Substitutions in a nanobody designed against a Pseudomonadota sulfurtransferase

Target sulfurtransferase: MVPGRGRGVETVSDESSQLYVAGEPISLDAEGFLVDREHWFPEVAEALADRDGVQLGEDHWWLIEFVRDHHARYGNPPLMRVVVAEYRKRRPDSRGSRDLYRLFPDGPVREACRYGGLPKPDWCI

Starting nanobody (VHH): QVQLQESGGGLVQAGGSLRLSCTYSGQVKPYYPFGWFRQAPGKERETVATISGVLGLTQYADAVKGRFTISRDNAKDTVYLEMNSLKPEDTAVYYCASVSSYRHPETSINWGQGTQVTVSS

Backbone model:
Amino acid sequence: MVPGRGRGVETVSDESSQLYVAGEPISLDAEGFLVDREHWFPEVAEALADRDGVQLGEDHWWLIEFVRDHHARYGNPPLMRVVVAEYRKRRPDSRGSRDLYRLFPDGPVREACRYGGLPKPDWCI
Amino acid sequence: QVQLQESGGGLVQAGGSLRLSCTYSGQVKPYYPFGWFRQAPGKERETVATISGVLGLTQYADAVKGRFTISRDNAKDTVYLEMNSLKPEDTAVYYCASVSSYRHPETSINWGQGTQVTVSS
């Protein structure tokens, strides 16, 4: 298994792909985000993480659920500062963002949104 | 598969308290929901309380709101139902259950064997 191959930062390719999860076709864009967020269920997150070689543990699921709940309430992903503050409540001995980047090396909020079937965060503005 | 074992049932006076425990084992994912259900004689099984995800989001039947509390202790692989201000109407067999697939919950639900709760007036 070679997880994480083929993920690029460029958006010049419009190639999408299909992922089959529990017999359901899940359409992804070129960056691996769900095309239709209504098709998400928890096993989709595991399938996406498996492509990257990531085993989702309790702390991964915490952030995935946190960004999904935040998006449901506010319509956008949480700021990293908010994530760190909430993570420290759960893990008081945490080293903050360092631990979150260890869990999600390509960006905690970005990857939690991707695994959680949410839109790509736009931090360029 | 998930295996579930309830304990803590018994006979209690109205107004009393009881805590049920549900110990789980097997292939448990962090996001699996757990619930307590009950079935009184001659009635259909009904949902009492659920807890889901790592965030621990809870829901309660109207009849038990404010009296019952569901909680989960991942370190002990146990889900609890704390029952306060018990009424004779709470008399039932209580079941713990978990769902191992959100997509097809009806075909992936795992039940415990149940524990009897009897509330005398």
């Amino acid at each position: 298994m070679v997880p994480g191959r083929g993920r690029g930062v460029e958006t010049v390719s419009d190639e999408s792909s299909q992922l089959y999860v529990a017999g359901e076709p899940i359409s992804l864009d070129a960056e691996g985000f769900l095309v239709d967020r209504e098709h998400w269920f928890p096993e989709v997150a595991e399938a996406l993480a498996d492509r990257d070689g990531v085993q989702l543990g309790e702390d991964h699921w915490w952030l995935i659920e946190f960004v999904r709940d935040h998006h449901a309430r506010y319509g956008n992903p949480p700021l990293m500062r908010v994530v760190v503050a909430e993570y420290r409540k759960r893990r008081p001995d945490s080293r903050g963002s360092r631990d979150l980047y260890r869990l999600f090396p390509d960006g905690p909020v970005r990857e939690a949104c991707r695994y959680g079937g949410l839109p790509k965060p736009d931090w360029c503005i | 598969q998930v295996q579930l074992q309830e304990s803590g049932g018994g006979l209690v006076q109205a107004g009393g308290s009881l805590r049920l425990s549900c110990t789980y084992s097997g292939q448990v994912k962090p996001y699996y929901p757990f619930g307590w259900f009950r079935q009184a004689p001659g009635k259909e099984r009904e949902t009492v309380a659920t807890i889901s995800g790592v965030l621990g989001l809870t829901q309660y039947a109207d009849a038990v709101k404010g009296r019952f509390t569901i909680s989960r202790d991942n370190a002990k692989d146990t889900v609890y139902l704390e029952m306060n201000s018990l009424k004779p109407e709470d008399t039932a067999v209580y079941y713990c259950a978990s769902v191992s697939s959100y997509r097809h919950p009806e075909t992936s639900i795992n039940w415990g064997q149940g524990t009897q709760v009897t509330v005398s007036s």

The site is mostly helical. Target residues F41, P42, W61, W62 and F66 offer nonpolar surface amid the acidic E24, E43, E46, E58, E65 and D69. Numbering is sequential along each chain and follows no antibody scheme. Structures and binding changes alike are computed from a model of each variant's interface, not measured.

In the binder's CDR1, K29 forms a salt bridge with target E46, P30 rests on target E58 and W61, and Y31 lies against target P42, E46 and W61, hydrogen bonding to the glutamate. In CDR2, V54 meets target E58, W61, W62 and E65, L55 meets target W62 and E65, and both make backbone hydrogen bonds to that same E65. In CDR3, Y102 touches target P42, while R103 contacts target F41 and pairs with target E24. Each design is built on and compared with the baseline, the best sequence so far.

Design 1. Y31->R + Y102->D + R103->K greatly underperforms the baseline in silico. No reliable binding mode emerges, so new contacts cannot be assigned. Both binder rings lying on target P42 give way to charged groups, which probably suit that nonpolar surface poorly.

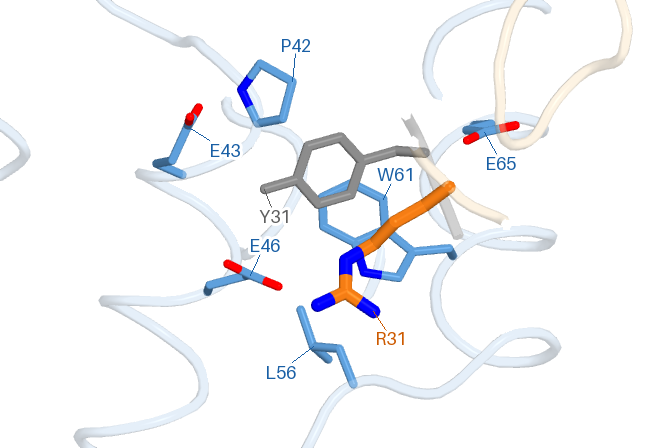
Y31->R overlaid on the earlier pose near target P42, E46 and W61, with the old side chain gray, the new one orange and target residues blue. The close-ups each come from a single predicted structure, whose polar contacts are dashed; the description keeps to bonds found in a majority of the models.

Design 2. For G53->D + L55->E + Y102->G, the predicted effect is strongly negative. The binder cannot be placed with confidence. In the baseline, its G53 and L55 sit beside target E65, so two new carboxylates there may be repelled. Glycine at binder position 102 also removes the ring that meets target P42.

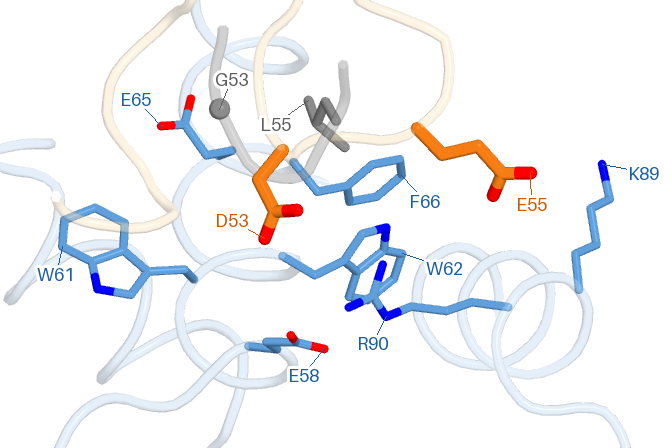
L55->E and G53->D with target E58, W62, E65 and F66.

Design 3. Y31->N + S101->Q + R103->W is predicted to diminish binding sharply, and the complex is poorly defined. Asparagine is probably too small to span target P42 and W61 as tyrosine does, and tryptophan cannot keep the salt bridge to target E24. Binder S101, in CDR3, only grazes target E43 beforehand.

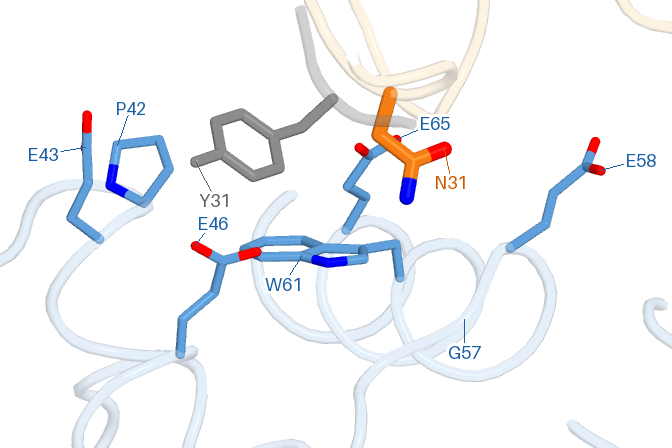
Y31->N overlaid on the earlier pose, with target P42, E46 and W61.

Design 4. With P30->L + G53->K + R103->I, the nanobody underperforms by a wide margin in silico and finds no dependable orientation. Isoleucine gives up the charge pairing with target E24. Lysine might seem a good partner for target E65, but there may be little room at binder position 53.

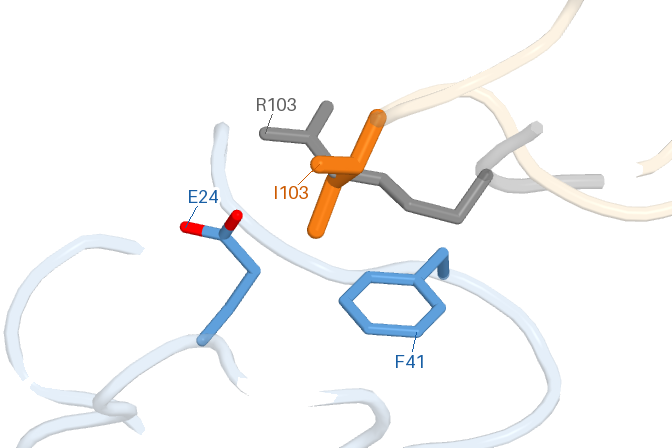
R103->I with target E24 and F41.

Design 5. P30->A + P33->A + F34->Y, all in CDR1, is predicted to boost binding. Binder A30 keeps the contact with target W61 and loses the one with E58, while binder positions 33 and 34 have no persistent target contact before or after. These contacts do not explain the gain, although removing two rigid prolines may let the loop settle more favorably. All three substitutions enter the baseline, in which binder L55 also reaches target F66. Binder R103 now lies against target H39 and F41 and hydrogen bonds to the target backbone at E38 and H39.

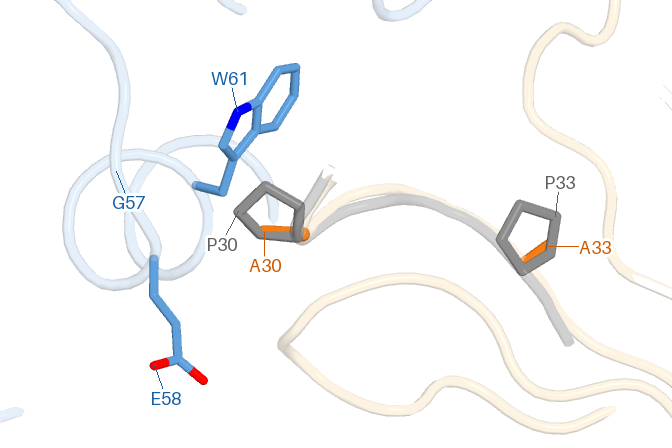
P30->A and P33->A with target G57, E58 and W61.

Design 6. Y31->F + L55->P + R103->Q has a large negative predicted effect and yields no trustworthy arrangement. Phenylalanine lacks the hydroxyl for bonding to target E46, and proline has no backbone NH to offer target E65. Glutamine may also fall short of the target backbone at E38 and H39, so hydrogen bonds from all three loops are at risk.

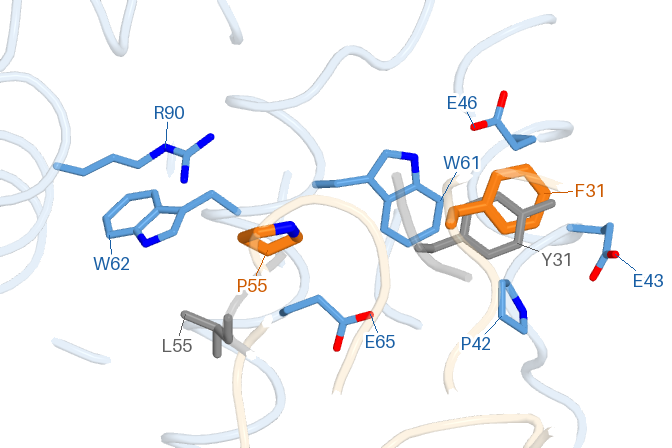
Y31->F and L55->P with target P42, E46, W61, W62 and E65.

Design 7. K29->L + Y102->M + R103->Y underperforms severely in silico. Binder L29 and M102 make no lasting contact, giving up the salt bridge to target E46 and the packing on target P42. The nanobody shifts: its Y103 hydrogen bonds to target D69 and touches A72, and its Y32 engages target P42 and E43. Meanwhile binder A30 leaves target W61, and binder Y31 leaves target P42 and E46. The new contacts apparently cannot replace the original CDR1 footing.

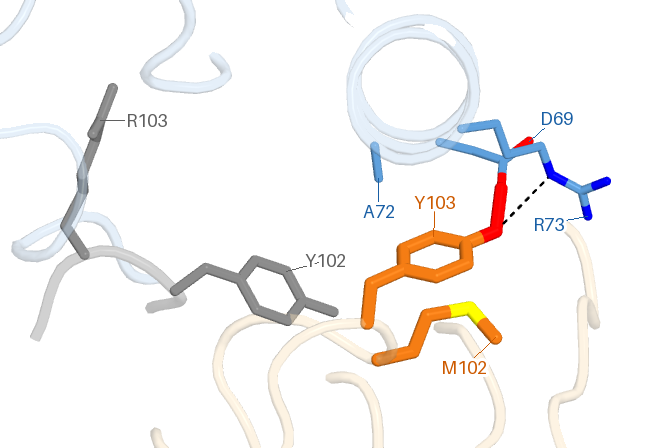
R103->Y and Y102->M with target D69, A72 and R73, the old binder overlaid on the new pose.

Design 8. G53->T + L55->F + R103->I is predicted to diminish binding greatly, leaving the binder's placement uncertain. A rigid ring may fit less well than leucine against target W62, E65 and F66, and threonine adds bulk nearby. Isoleucine cannot reproduce the arginine side chain's hydrogen bonding.

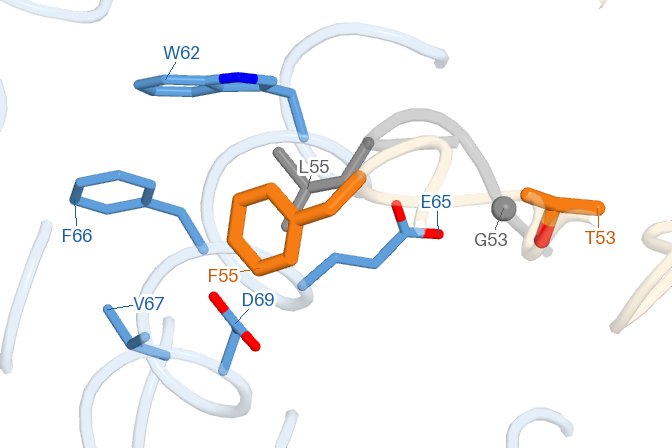
L55->F and G53->T overlaid on the earlier pose, with target W62, E65 and F66.

Design 9. For Y32->N + V54->I, the predicted effect is negative. Binder position 32, in CDR1, has no stable target contact with either residue. Binder I54 keeps target E58 and W62 and the backbone hydrogen bond to E65, but no longer packs against that glutamate. The design falls behind even though binder R103 regains its salt bridge with target E24.

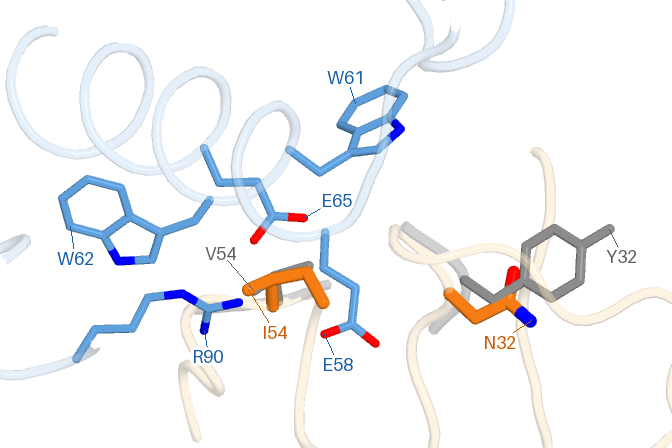
V54->I and Y32->N with target E58, W61, W62 and E65.

Design 10. V54->I + S100->R underperforms the baseline in silico. Binder I54 again holds its hydrogen bond to target E65 but loses the packing there, and binder L55 parts from target F66. In CDR3, S100 only brushes target E43, and the arginine finds no consistent partner despite the acidic surroundings.

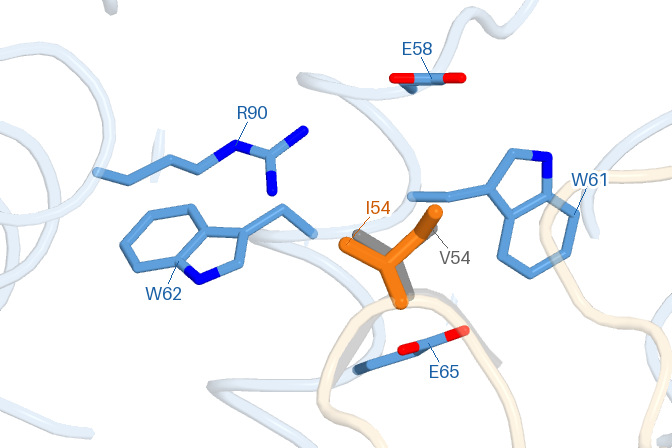
V54->I with target E58, W61, W62 and E65.

Design 11. Y102->W + R103->E is predicted to diminish binding. Binder W102 trades target P42 for W40, E65 and R68. Binder E103 forms a salt bridge with target R68 in place of the arginine's contacts with target E38, H39 and F41, and binder Y31 gains a hydrogen bond to target E43. The original CDR3 contacts seem to be worth more than these replacements.

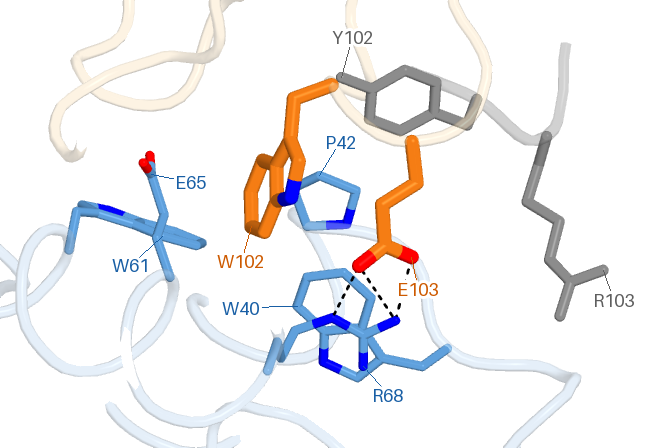
R103->E and Y102->W with target W40, P42, E65 and R68, the old binder overlaid on the new pose.

Design 12. With K29->P + V54->I + S100->R, the predicted effect is strongly negative, and no credible complex results. This is design 10 plus a proline, so the further decline points to K29->P. That substitution removes the charge facing target E46 and may also distort CDR1.

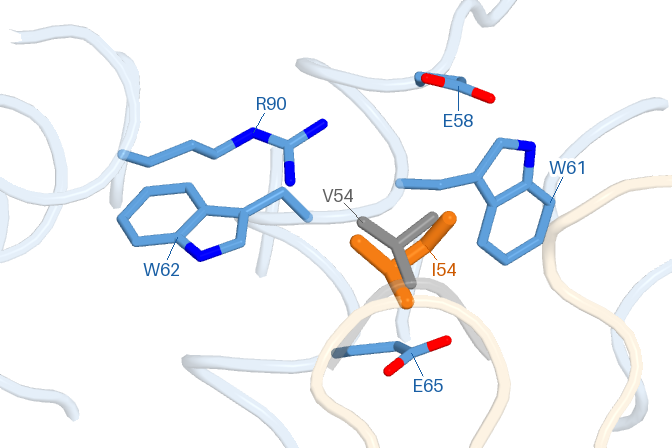
V54->I beside target E58, W62 and E65.

Design 13. V54->I + S101->D underperforms in silico. Binder I54 exchanges target E58 for W61 while keeping W62, E65 and the backbone hydrogen bond. Binder S101 is only marginally in touch with target F41 and E43, whereas the aspartate forms a salt bridge with target R68. The contacts give no clear reason for the loss.

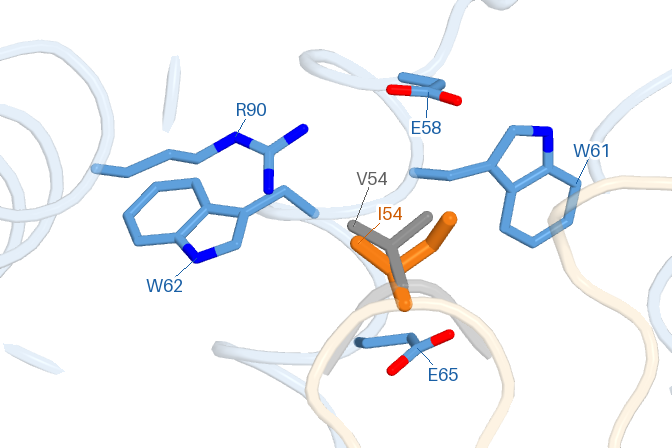
V54->I among target E58, W61, W62 and E65.

Design 14. Y31->H + L57->V has a negative predicted effect. Histidine still lies on target P42 and W61 but loses both packing and hydrogen bonding with E46, plausibly because it is shorter. In CDR2, V57 gives up a faint contact with target D69, and binder L55 loses target W62 and F66. New packing by binder A30, V54 and R103, on target E58, W61 and E24 respectively, does not compensate.

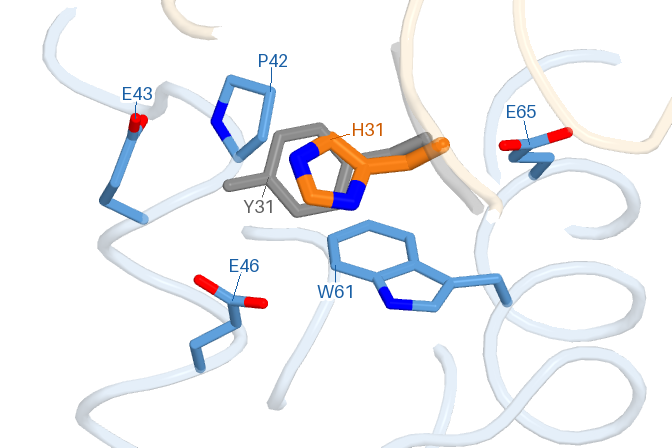
Y31->H with target P42, E43, E46 and W61.

Design 15. K29->P + S52->A + V54->I is predicted to diminish binding steeply. Proline scarcely reaches target E46, and the salt bridge is gone. Binder position 52, in CDR2, makes no regular target contact either way. Binder I54 keeps all the valine's contacts and adds target W61, and binder R103 gains target E24. The lost charge pair is therefore the most visible explanation, though it is not isolated.

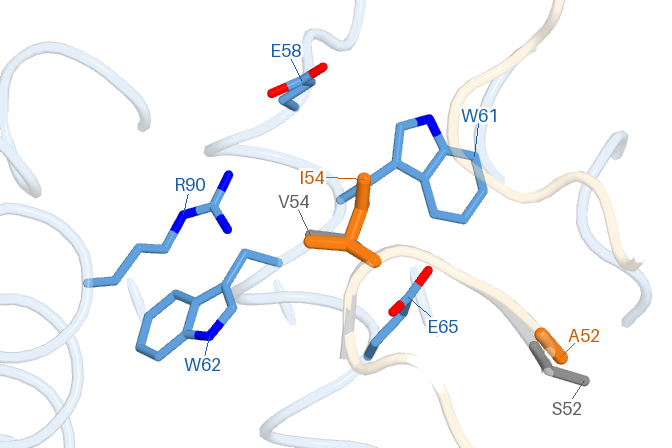
V54->I and S52->A with target E58, W61, W62 and E65.

Design 16. Y31->M + G53->N + S101->N underperforms heavily in silico and gives no convincing binding geometry. Methionine is nonpolar but lacks the flat ring and hydroxyl that tyrosine presents to target P42, W61 and E46. Asparagine at binder position 53 may also crowd the loop near target E65.

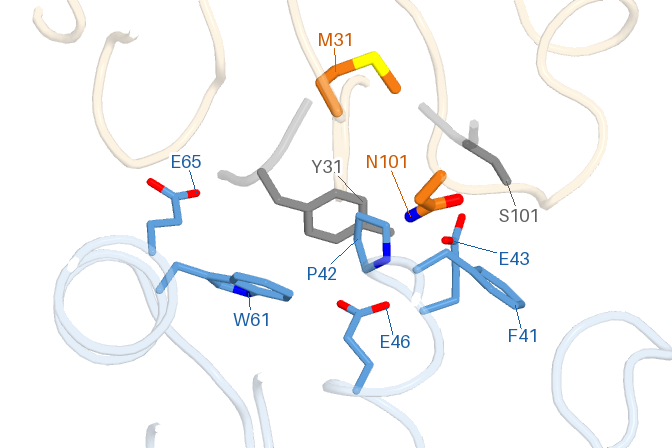
Y31->M and S101->N overlaid on the earlier pose, with target F41, P42, E43, E46 and W61.

Design 17. A30->Y + S52->A outperforms the baseline in silico. Where binder A30 touches only target W61, tyrosine extends across target G57, E58 and W61. Binder position 52 again has no sustained contact. Broader packing by the ring is the likelier source of the gain, although an indirect effect of S52->A cannot be excluded. Both substitutions enter the baseline.

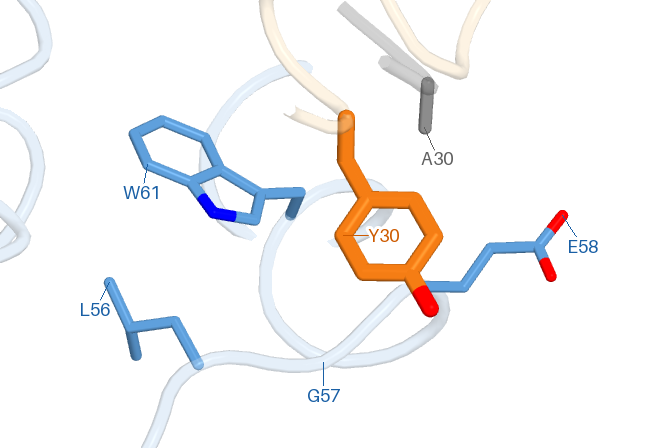
A30->Y with target L56, G57, E58 and W61.

Design 18. For V54->I + S100->R on this baseline, the predicted effect is strongly negative. Binder I54 retains the valine's contacts and adds target W61, while binder R100, like the serine, merely skims target E43. The contacts do not account for the drop, which is larger than the same pair produces in design 10.

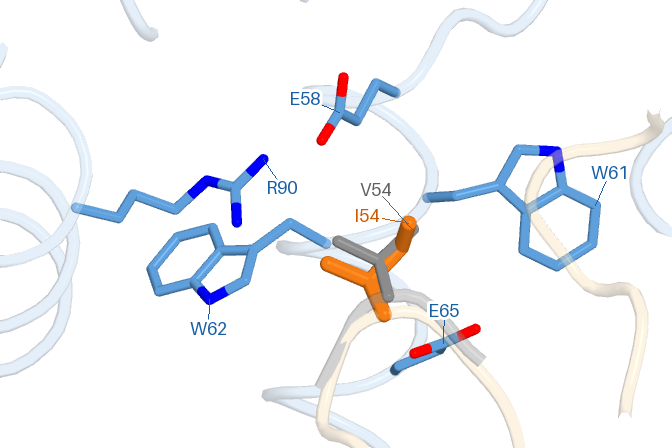
V54->I with target E58, W61, W62, E65 and R90.

The best sequence overall is design 17, which differs from the start by P30->Y + P33->A + F34->Y + S52->A. It outperforms the starting nanobody in silico, and its interface is predicted with moderate confidence.

Final nanobody: QVQLQESGGGLVQAGGSLRLSCTYSGQVKYYYAYGWFRQAPGKERETVATIAGVLGLTQYADAVKGRFTISRDNAKDTVYLEMNSLKPEDTAVYYCASVSSYRHPETSINWGQGTQVTVSS

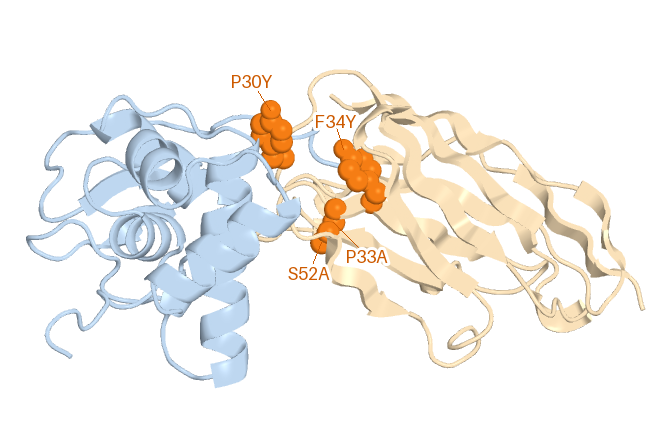
The whole final complex, with the target pale blue, the binder pale orange and side chains that differ from the start as orange spheres.

The predictions favor a binder that covers the target's nonpolar patches and meets its glutamates at specific points. In CDR1, this means lysine at 29 for the salt bridge to target E46, tyrosine at 30 across target G57, E58 and W61, and tyrosine at 31 against target P42, E43, E46 and W61. In CDR2, the aliphatic V54 and L55 pack around target W62 and present their backbone to target E65, next to a compact G53. In CDR3, the ring of Y102 covers target P42, and the long side chain of R103 rests on target F41, with polar partners that vary between models. Binder A33, Y34 and A52 accompany the gains without steady target contacts, and their separate contributions are unknown.

The predictions disfavor replacing binder K29, Y31, G53, L55, Y102 or R103, and every design with isoleucine at 54 underperforms, although these substitutions always come in combination. Arginine at binder position 100 finds no salt bridge on this acidic surface, and designs with acidic CDR3 residues that pair with target R68 still fall behind. The favored route is to broaden CDR1 packing near target W61 while preserving the footing of all three loops.